# Reading the interface between a minibinder and a GIY-YIG nuclease family protein

The surface covered by this 93-residue minibinder lay on a GIY-YIG nuclease family protein. It combined a patch of aromatic and aliphatic side chains, supplied mainly by strands and a neighboring loop, with a helix bearing both acidic and basic residues.

Target sequence: MKSTAQDTNINPSKYHFVYILQCRDGSFYTGYAVNIEHRLREHQRGRGSKYVRSRLPVKLVYYEVYTSKESAMSREAEIKKMPRKKKEELIKNSGVRSQNSE

Starting binder sequence: ERTLSPKDAKGKILPVRATLTNEKGKLTFDAFYQVEYIDDDYISGFLAEEKNGKVVRSFLFRAPRSSTGEVYDVQAIDQNGEEIDAKLRLVLL

Backbone model:
């Protein structure tokens, strides 16, 4: 009897992204994706959420990456609940400025 | 040791040694590499350095397909949202 190893299982969903878009009107949209480039292209083409579609163009201003879907989705929910001021702090504090030796 | 083809990387997560170089310095790290999008004009991808099962450093990048060989001219976004123009070298581990 031969044991069979599962050695060809490619899982493109290993990485789970939580992201914030800044919309044309200055509002923020929080989303989740497993392929962030594809998701951003969908948004820009007007195939994303209705919220974003009516506020194009959009810009990616923040993202986090996780190796667990559960962690990413929990964080997405947390960020969605943040008041705008907290989201602005999150985006502002994500820059290289705190590490900057310039 | 061998040149990493973007088409060979599509749909896979590959262990690489990544080097980003710009006017301010050079950063080399071992990471997992995934192609996010590819067409005839350019490629976009994702690099993640993991420690203890957690991502501790990451870059989203885009590079023109006219980049050949081992070095790409990239526009990258790190996990803190900072945009970086750099040269990227990927060596398959």
């Amino acid at each position: 009897m031969k044991s069979t190893a599962q050695d060809t299982n490619i899982n493109p969903s290993k990485y789970h992204f939580v992201y914030i878009l800044q919309c044309r009107d200055g509002s923020f949209y929080t989303g989740y994706a497993v392929n962030i480039e594809h998701r951003l292209r969908e948004h820009q083409r007007g195939r994303g959420s209705k919220y974003v579609r009516s506020r194009l163009p959009v810009k990616l201003v923040y993202y986090e990456v996780y190796t667990s879907k559960e962690s990413a989705m929990s964080r997405e929910a947390e960020i969605k609940k943040m008041p705008r001021k907290k989201k602005e702090e999150l985006i502002k504090n994500s820059g290289v400025r705190s590490q900057n030796s310039e | 040791e061998r040149t990493l083809s973007p088409k060979d990387a599509k749909g896979k997560i590959l262990p690489v040694r990544a080097t980003l170089t710009n006017e301010k310095g050079k950063l080399t790290f071992d990471a997992f590499y995934q192609v996010e999008y590819i067409d005839d004009d350019y490629i976009s991808g994702f690099l993640a350095e993991e420690k203890n099962g957690k991502v501790v450093r990451s870059f989203l990048f885009r590079a023109p397909r006219s980049s050949t060989g081992e070095v790409y001219d990239v526009q990258a976004i790190d996990q803190n949202g900072e945009e970086i123009d750099a040269k990227l070298r990927l060596v398959l581990l």

At the start, the binder's third and fourth strands covered target Y15, F17, Y63 and V65, while its second strand ran beside the helix carrying target E37 and R41. Each design below was made from the current lead, the best variant up to that point, and compared with it. All structures and outcomes reflect how a computation saw the interface, and none was measured in a laboratory.

## The third strand and the aromatic patch

The substitution A48→L, in the binder's third strand, was predicted to be neutral. Alanine had rested against target Y15, and the longer leucine reached target V65 as well, but binder F46 lost its own contact with that valine. One hydrophobic contact may simply have replaced another. The starting design remained the lead.

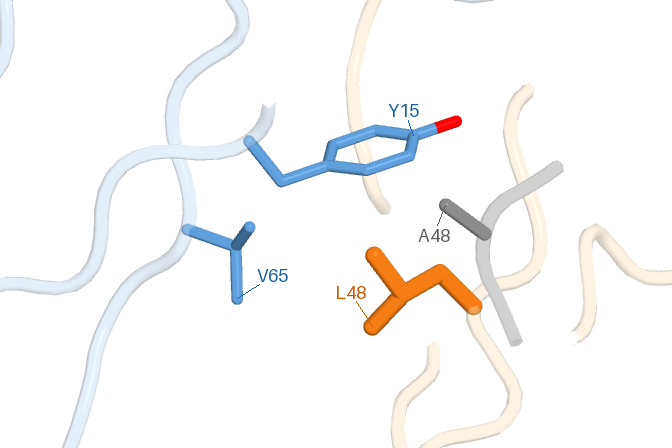
A48→L is shown beside target Y15 and V65, with the old side chain in gray, the new one in orange and target residues in blue. Throughout, dashed lines are the polar contacts of just the one model drawn; the text goes by what most predictions agree on, which may be fewer bonds.

With F46→L, on the same strand, the modelled interaction got stronger. Phenylalanine had touched target Y15, F17 and V65, whereas leucine kept only the aromatic partners. Nearby, binder E36 settled against target F17, binder Y37 met target H38, and binder D39 formed a salt bridge with target R41. A smaller hydrophobic side chain may have let the neighboring strand sit closer. This design became the current lead.

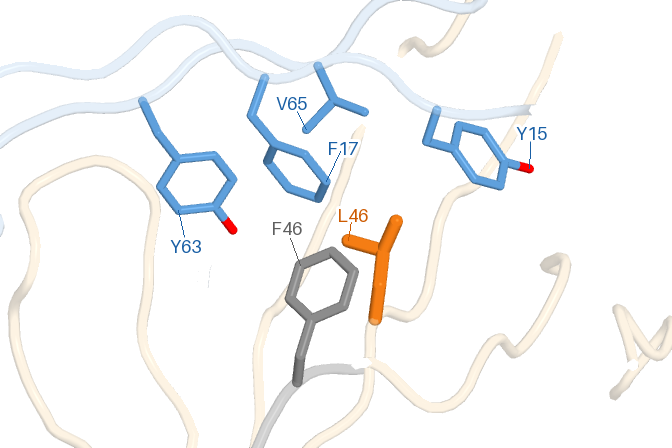
F46→L is shown with target Y15, F17, Y63 and V65.

## The flanking strands and loops

Predicted affinity was essentially unchanged by Y37→E in the second strand. The tyrosine had lain against target H38 and R41. Glutamate preserved that packing while adding a hydrogen bond to the histidine and a salt bridge to the arginine. Exposed charges must shed water to pair, which may have offset the gain. The lead kept its tyrosine.

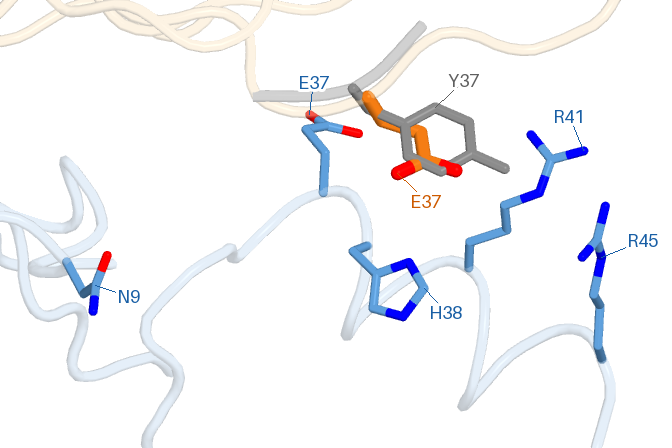
Binder Y37→E appears alongside target E37, H38, R41 and R45.

In the fourth strand, V55→I was computed to be unfavorable. Valine had fitted against target Y15 and V65. Isoleucine also reached target Y66 and T67, but the binder shifted on the target. The extra methyl group may have been accommodated only by disturbing a better overall fit, so valine was retained.

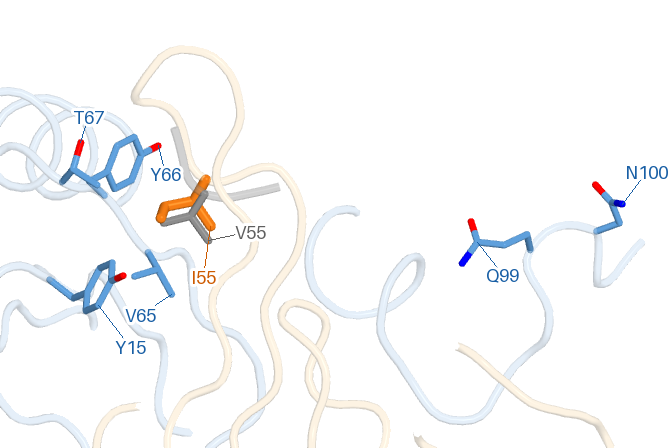
V55→I is drawn with target Y15, V65, Y66 and T67.

E36→Y, in the second strand, left the modelled interaction about as strong as before. Glutamate had contacted target F17 and E37, with its backbone hydrogen-bonded to target N35. Tyrosine lay against all of these but lacked that bond, and the binder moved. Among other changes, binder Y42 gained a hydrogen bond to target E37, while binder D39 lost its salt bridge to target R41. Gains and losses apparently balanced, and the substitution was set aside.

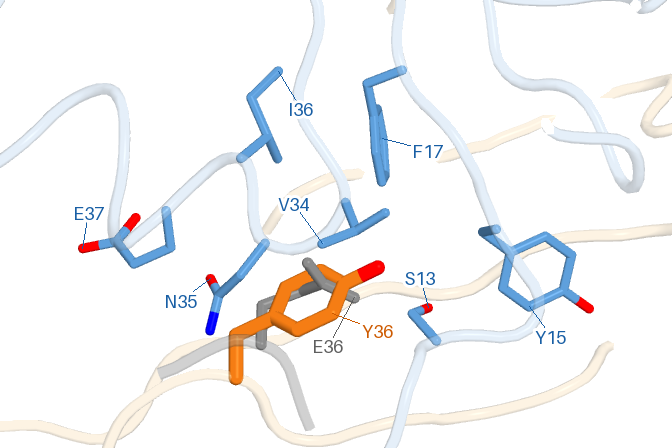
Binder E36→Y is shown near target F17, N35, I36 and E37.

The loop substitution K10→I was predicted to have no appreciable effect. Lysine had only grazed target D7, and isoleucine found no lasting partner, while binder Y37 slipped away from target H38. A hydrophobic group with nothing to bury itself against probably had little to offer. The lead was unchanged.

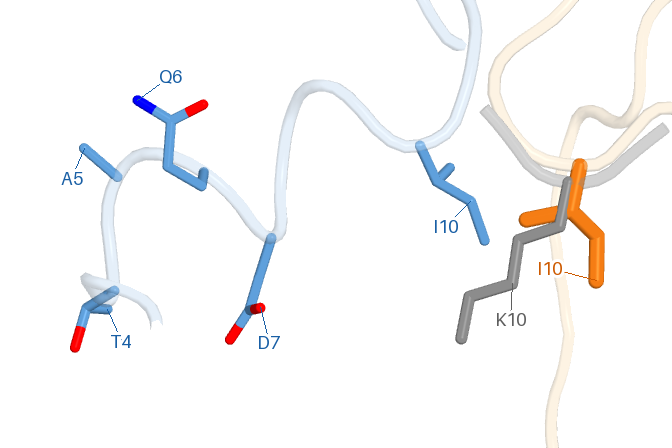
K10→I appears with target T4, A5, Q6, D7 and I10.

Predicted affinity was lower after S58→T in the fourth strand. Serine had bonded to target Y63 through its backbone. Threonine instead made a side-chain hydrogen bond to that tyrosine and pressed against target V65. Because threonine branches close to the backbone, it may have crowded a place where the two proteins approached closely. It was not carried forward.

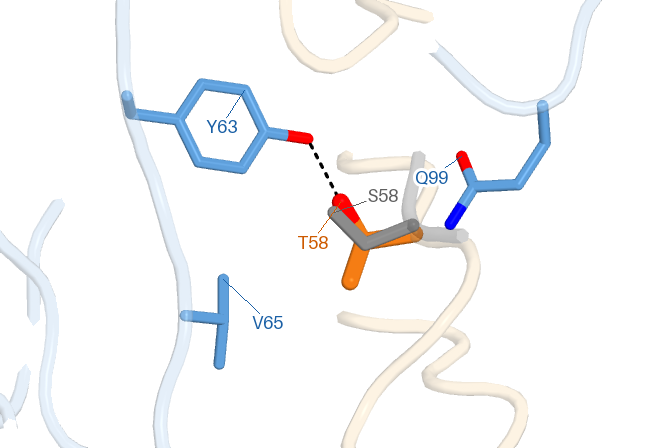
S58→T is shown with target Y63, V65 and Q99.

The design carrying R65→S, in a binder loop, was computed to be neutral. Neither arginine nor serine held a stable contact with the target, which suggests that the positive charge here contributed little to the interface. Arginine stayed in the lead.

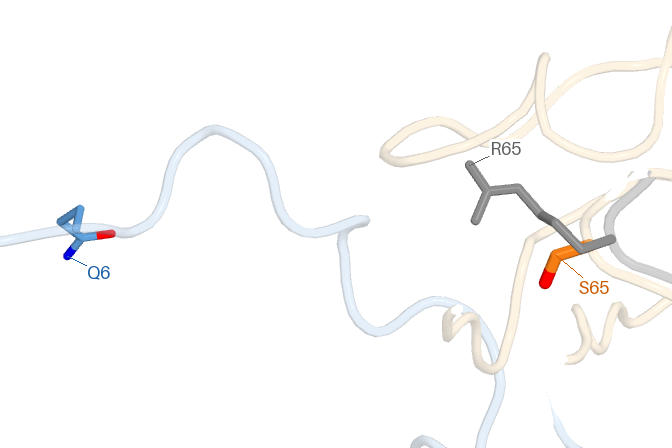
Binder R65→S is drawn with target Q6.

Back in the fourth strand, S58→A was predicted to boost binding. The backbone hydrogen bond to target Y63 persisted, so the contacts alone did not explain the result. Taken with the threonine design, it suggests that this position preferred a small side chain with no hydroxyl to bury. A58 joined L46 in the current lead.

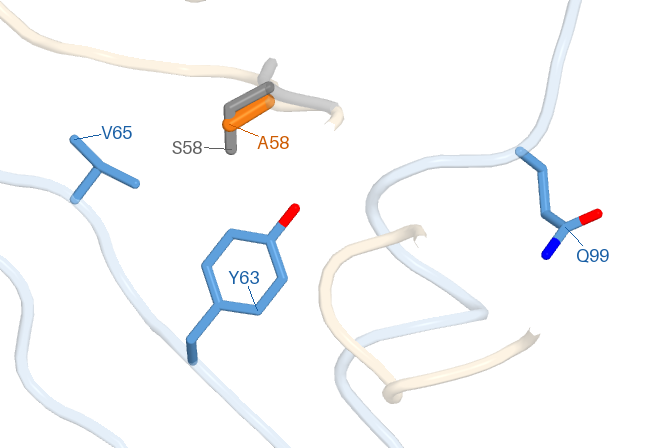
S58→A appears beside target Y63, V65 and Q99.

## The second strand and the margins of the interface

F32→Y, in the second strand, made little difference to predicted affinity. Phenylalanine had brushed target K14 and Y15, and tyrosine only skimmed Y15. The added hydroxyl found no hydrogen-bond partner on the target, consistent with a peripheral role for this ring. Phenylalanine was kept.

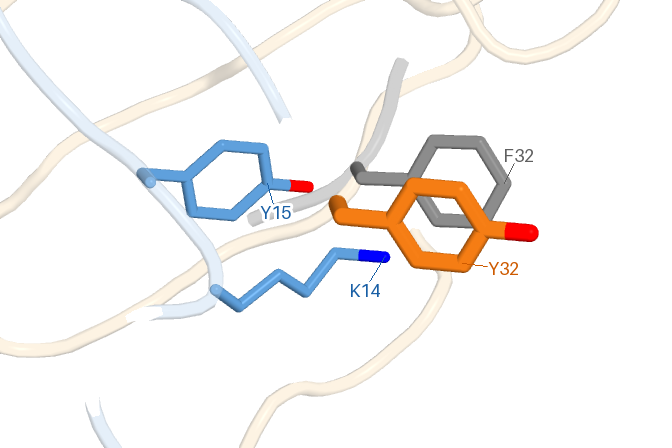
F32→Y is shown with target K14 and Y15.

Further along that strand, Q34→E was predicted to be neutral. Glutamine had leaned on target N11, whereas glutamate lay against target S13 and hydrogen-bonded to it. The side chain seems to have traded one polar neighbor for another of similar value, without finding a salt bridge for its new charge. The lead retained glutamine.

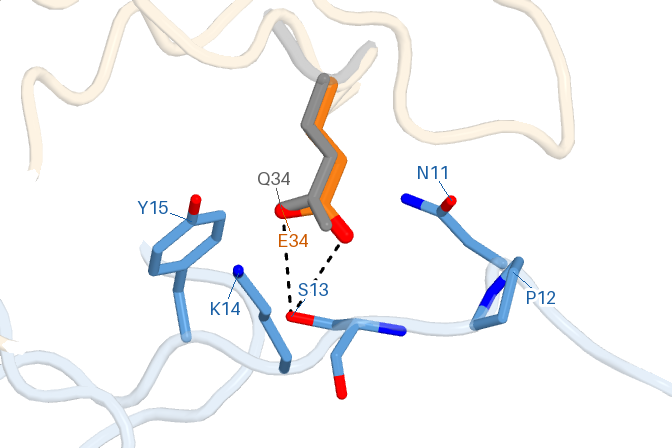
Q34→E is drawn with target N11, P12, S13, K14 and Y15.

The modelled interaction held steady with Y42→F in the third strand. Neither ring engaged the target consistently, so removing the hydroxyl presumably cost little. Binder E36 lost its packing against target E37 without an evident penalty. This design was not adopted.

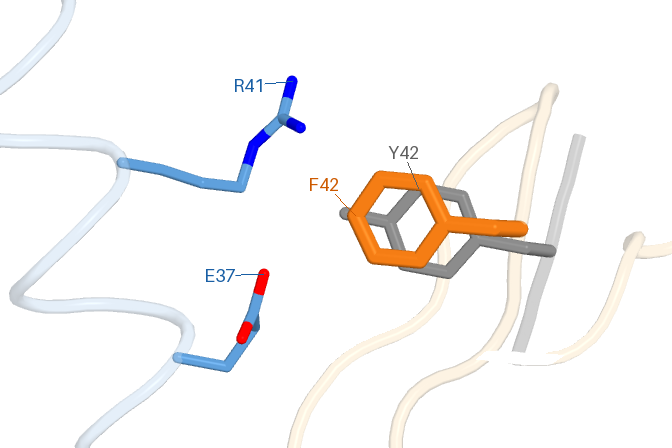
Y42→F appears with target E37 and R41.

F61→V, in the fourth strand, was computed to be favorable. Neither phenylalanine nor valine made a sustained contact with the target, leaving no direct explanation. Valine is well suited to β-strands and might have helped position its binder neighbors L60 and R62, although that is only an inference. V61 was carried into the current lead.

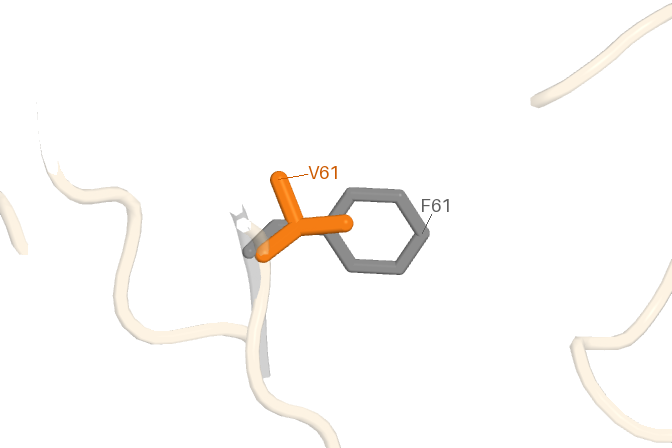
F61→V is shown with no target residue near enough to be drawn.

With E36→Q in the second strand, predicted affinity stayed about level. The amide preserved the packing against target F17 and E37, and the backbone bond to target N35 survived. Glutamine also bonded to the backbone of target I36, while binder I13 came against target Y15. A new hydrogen bond often merely replaces one to water, which may be why it brought no clear benefit. Glutamate remained.

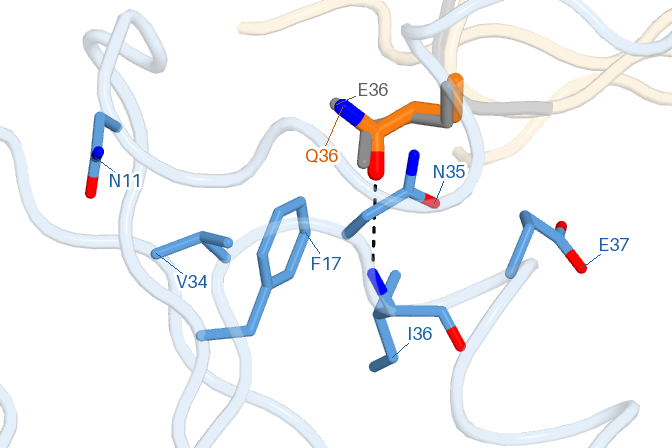
Binder E36→Q is drawn among target F17, N35, I36 and E37.

## Around the target strand bearing Y63

The paired substitutions Y42→T/D78→L, in the third and fifth strands, were predicted to be beneficial. Threonine made glancing contact with target R41, where tyrosine had had no regular partner. Leucine, like the aspartate before it, only brushed target Y63. Binder N80 exchanged a hydrogen bond to target S94 for packing against target G95. Removing a charge beside the aromatic patch may have helped, but the contacts changed little and neither substitution was tested alone. Both entered the current lead.

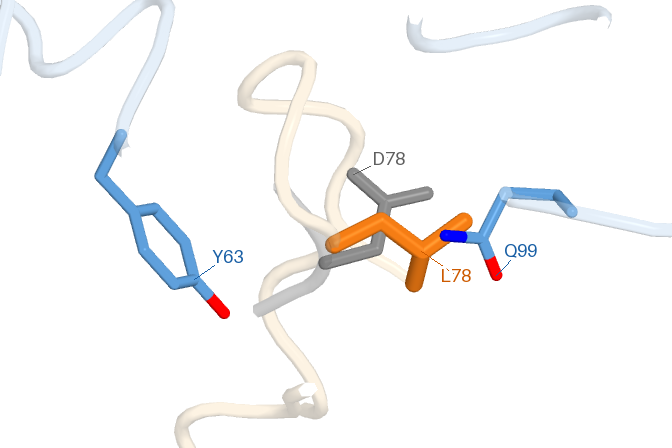
D78→L is shown with target Y63 and Q99.

With Q79→F/G81→N, in a loop and the adjoining sixth strand, the modelled interaction got much weaker. Glutamine had rested on target Y63 and bonded to its backbone through both main chain and side chain. Phenylalanine kept the packing and main-chain bond and reached target S98, but could not supply the side-chain bond. Glycine had skimmed target K59 through Y62, whereas asparagine pressed on target L60 and V61 and bonded to the backbone of L60.

Meanwhile, binder A58 lost its backbone bond to target Y63, and binder N80 left target G95. The new contacts apparently could not repay the disrupted hydrogen bonding around Y63, though either substitution or both could have been responsible. The pair was rejected.

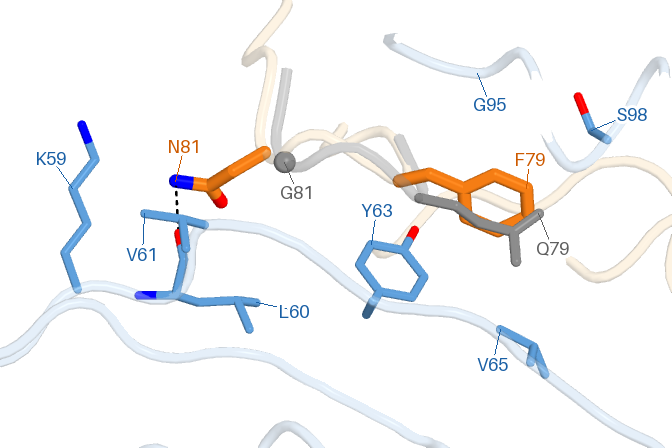
Q79→F/G81→N appears with target L60, V61, Y63, G95 and S98.

## The interface as a whole

The best design overall carried Y42→T/F46→L/S58→A/F61→V/D78→L, and its predicted affinity was far higher than that of the starting binder. Its interface was modelled with confidence.

Final binder sequence: ERTLSPKDAKGKILPVRATLTNEKGKLTFDAFYQVEYIDDDTISGLLAEEKNGKVVRAFLVRAPRSSTGEVYDVQAILQNGEEIDAKLRLVLL

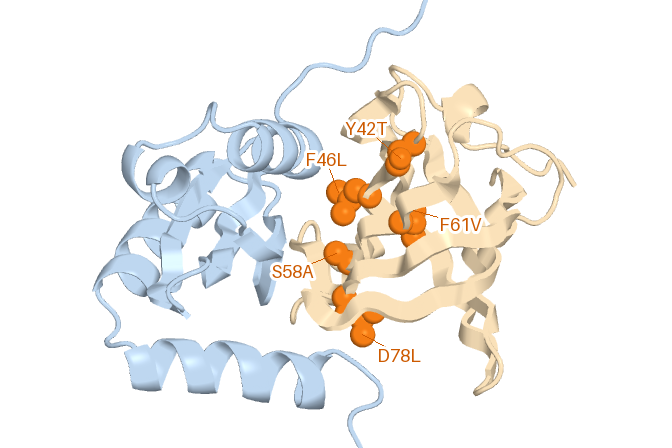
The whole final complex is shown with the target in pale blue, the binder in pale orange and the side chains that differ from the start as orange spheres.

Over the target's hydrophobic patch, the predictions favored compact nonpolar side chains. These were leucine at binder position 46 against target Y15, F17 and V65, valine at 55 against target Y15 and V65, and alanine at 58 beside target Y63. Alanine sufficed at binder position 48. Outside the main contacts, the predictions preferred binder V61, and T42 together with L78.

Polar contacts framed that patch in the final model. Binder S44 and R62 engaged target E37, binder E50 paired with target K14 and Y15, and binder Y37 lay along the helix and bonded to target R45. Of these binder positions only 37 was varied, and it tolerated glutamate. Target Y63 was a hub, held by the backbones of binder A58, L60, I77 and Q79 and by the Q79 side chain.

The predictions argued against extra bulk at binder positions 46, 55 and 58, and against replacing Q79 and G81 together with larger residues. Added polar contacts along the second strand brought no clear gain. What they favored was a close-fitting sheet with modest hydrophobic side chains and intact hydrogen bonds around target Y63.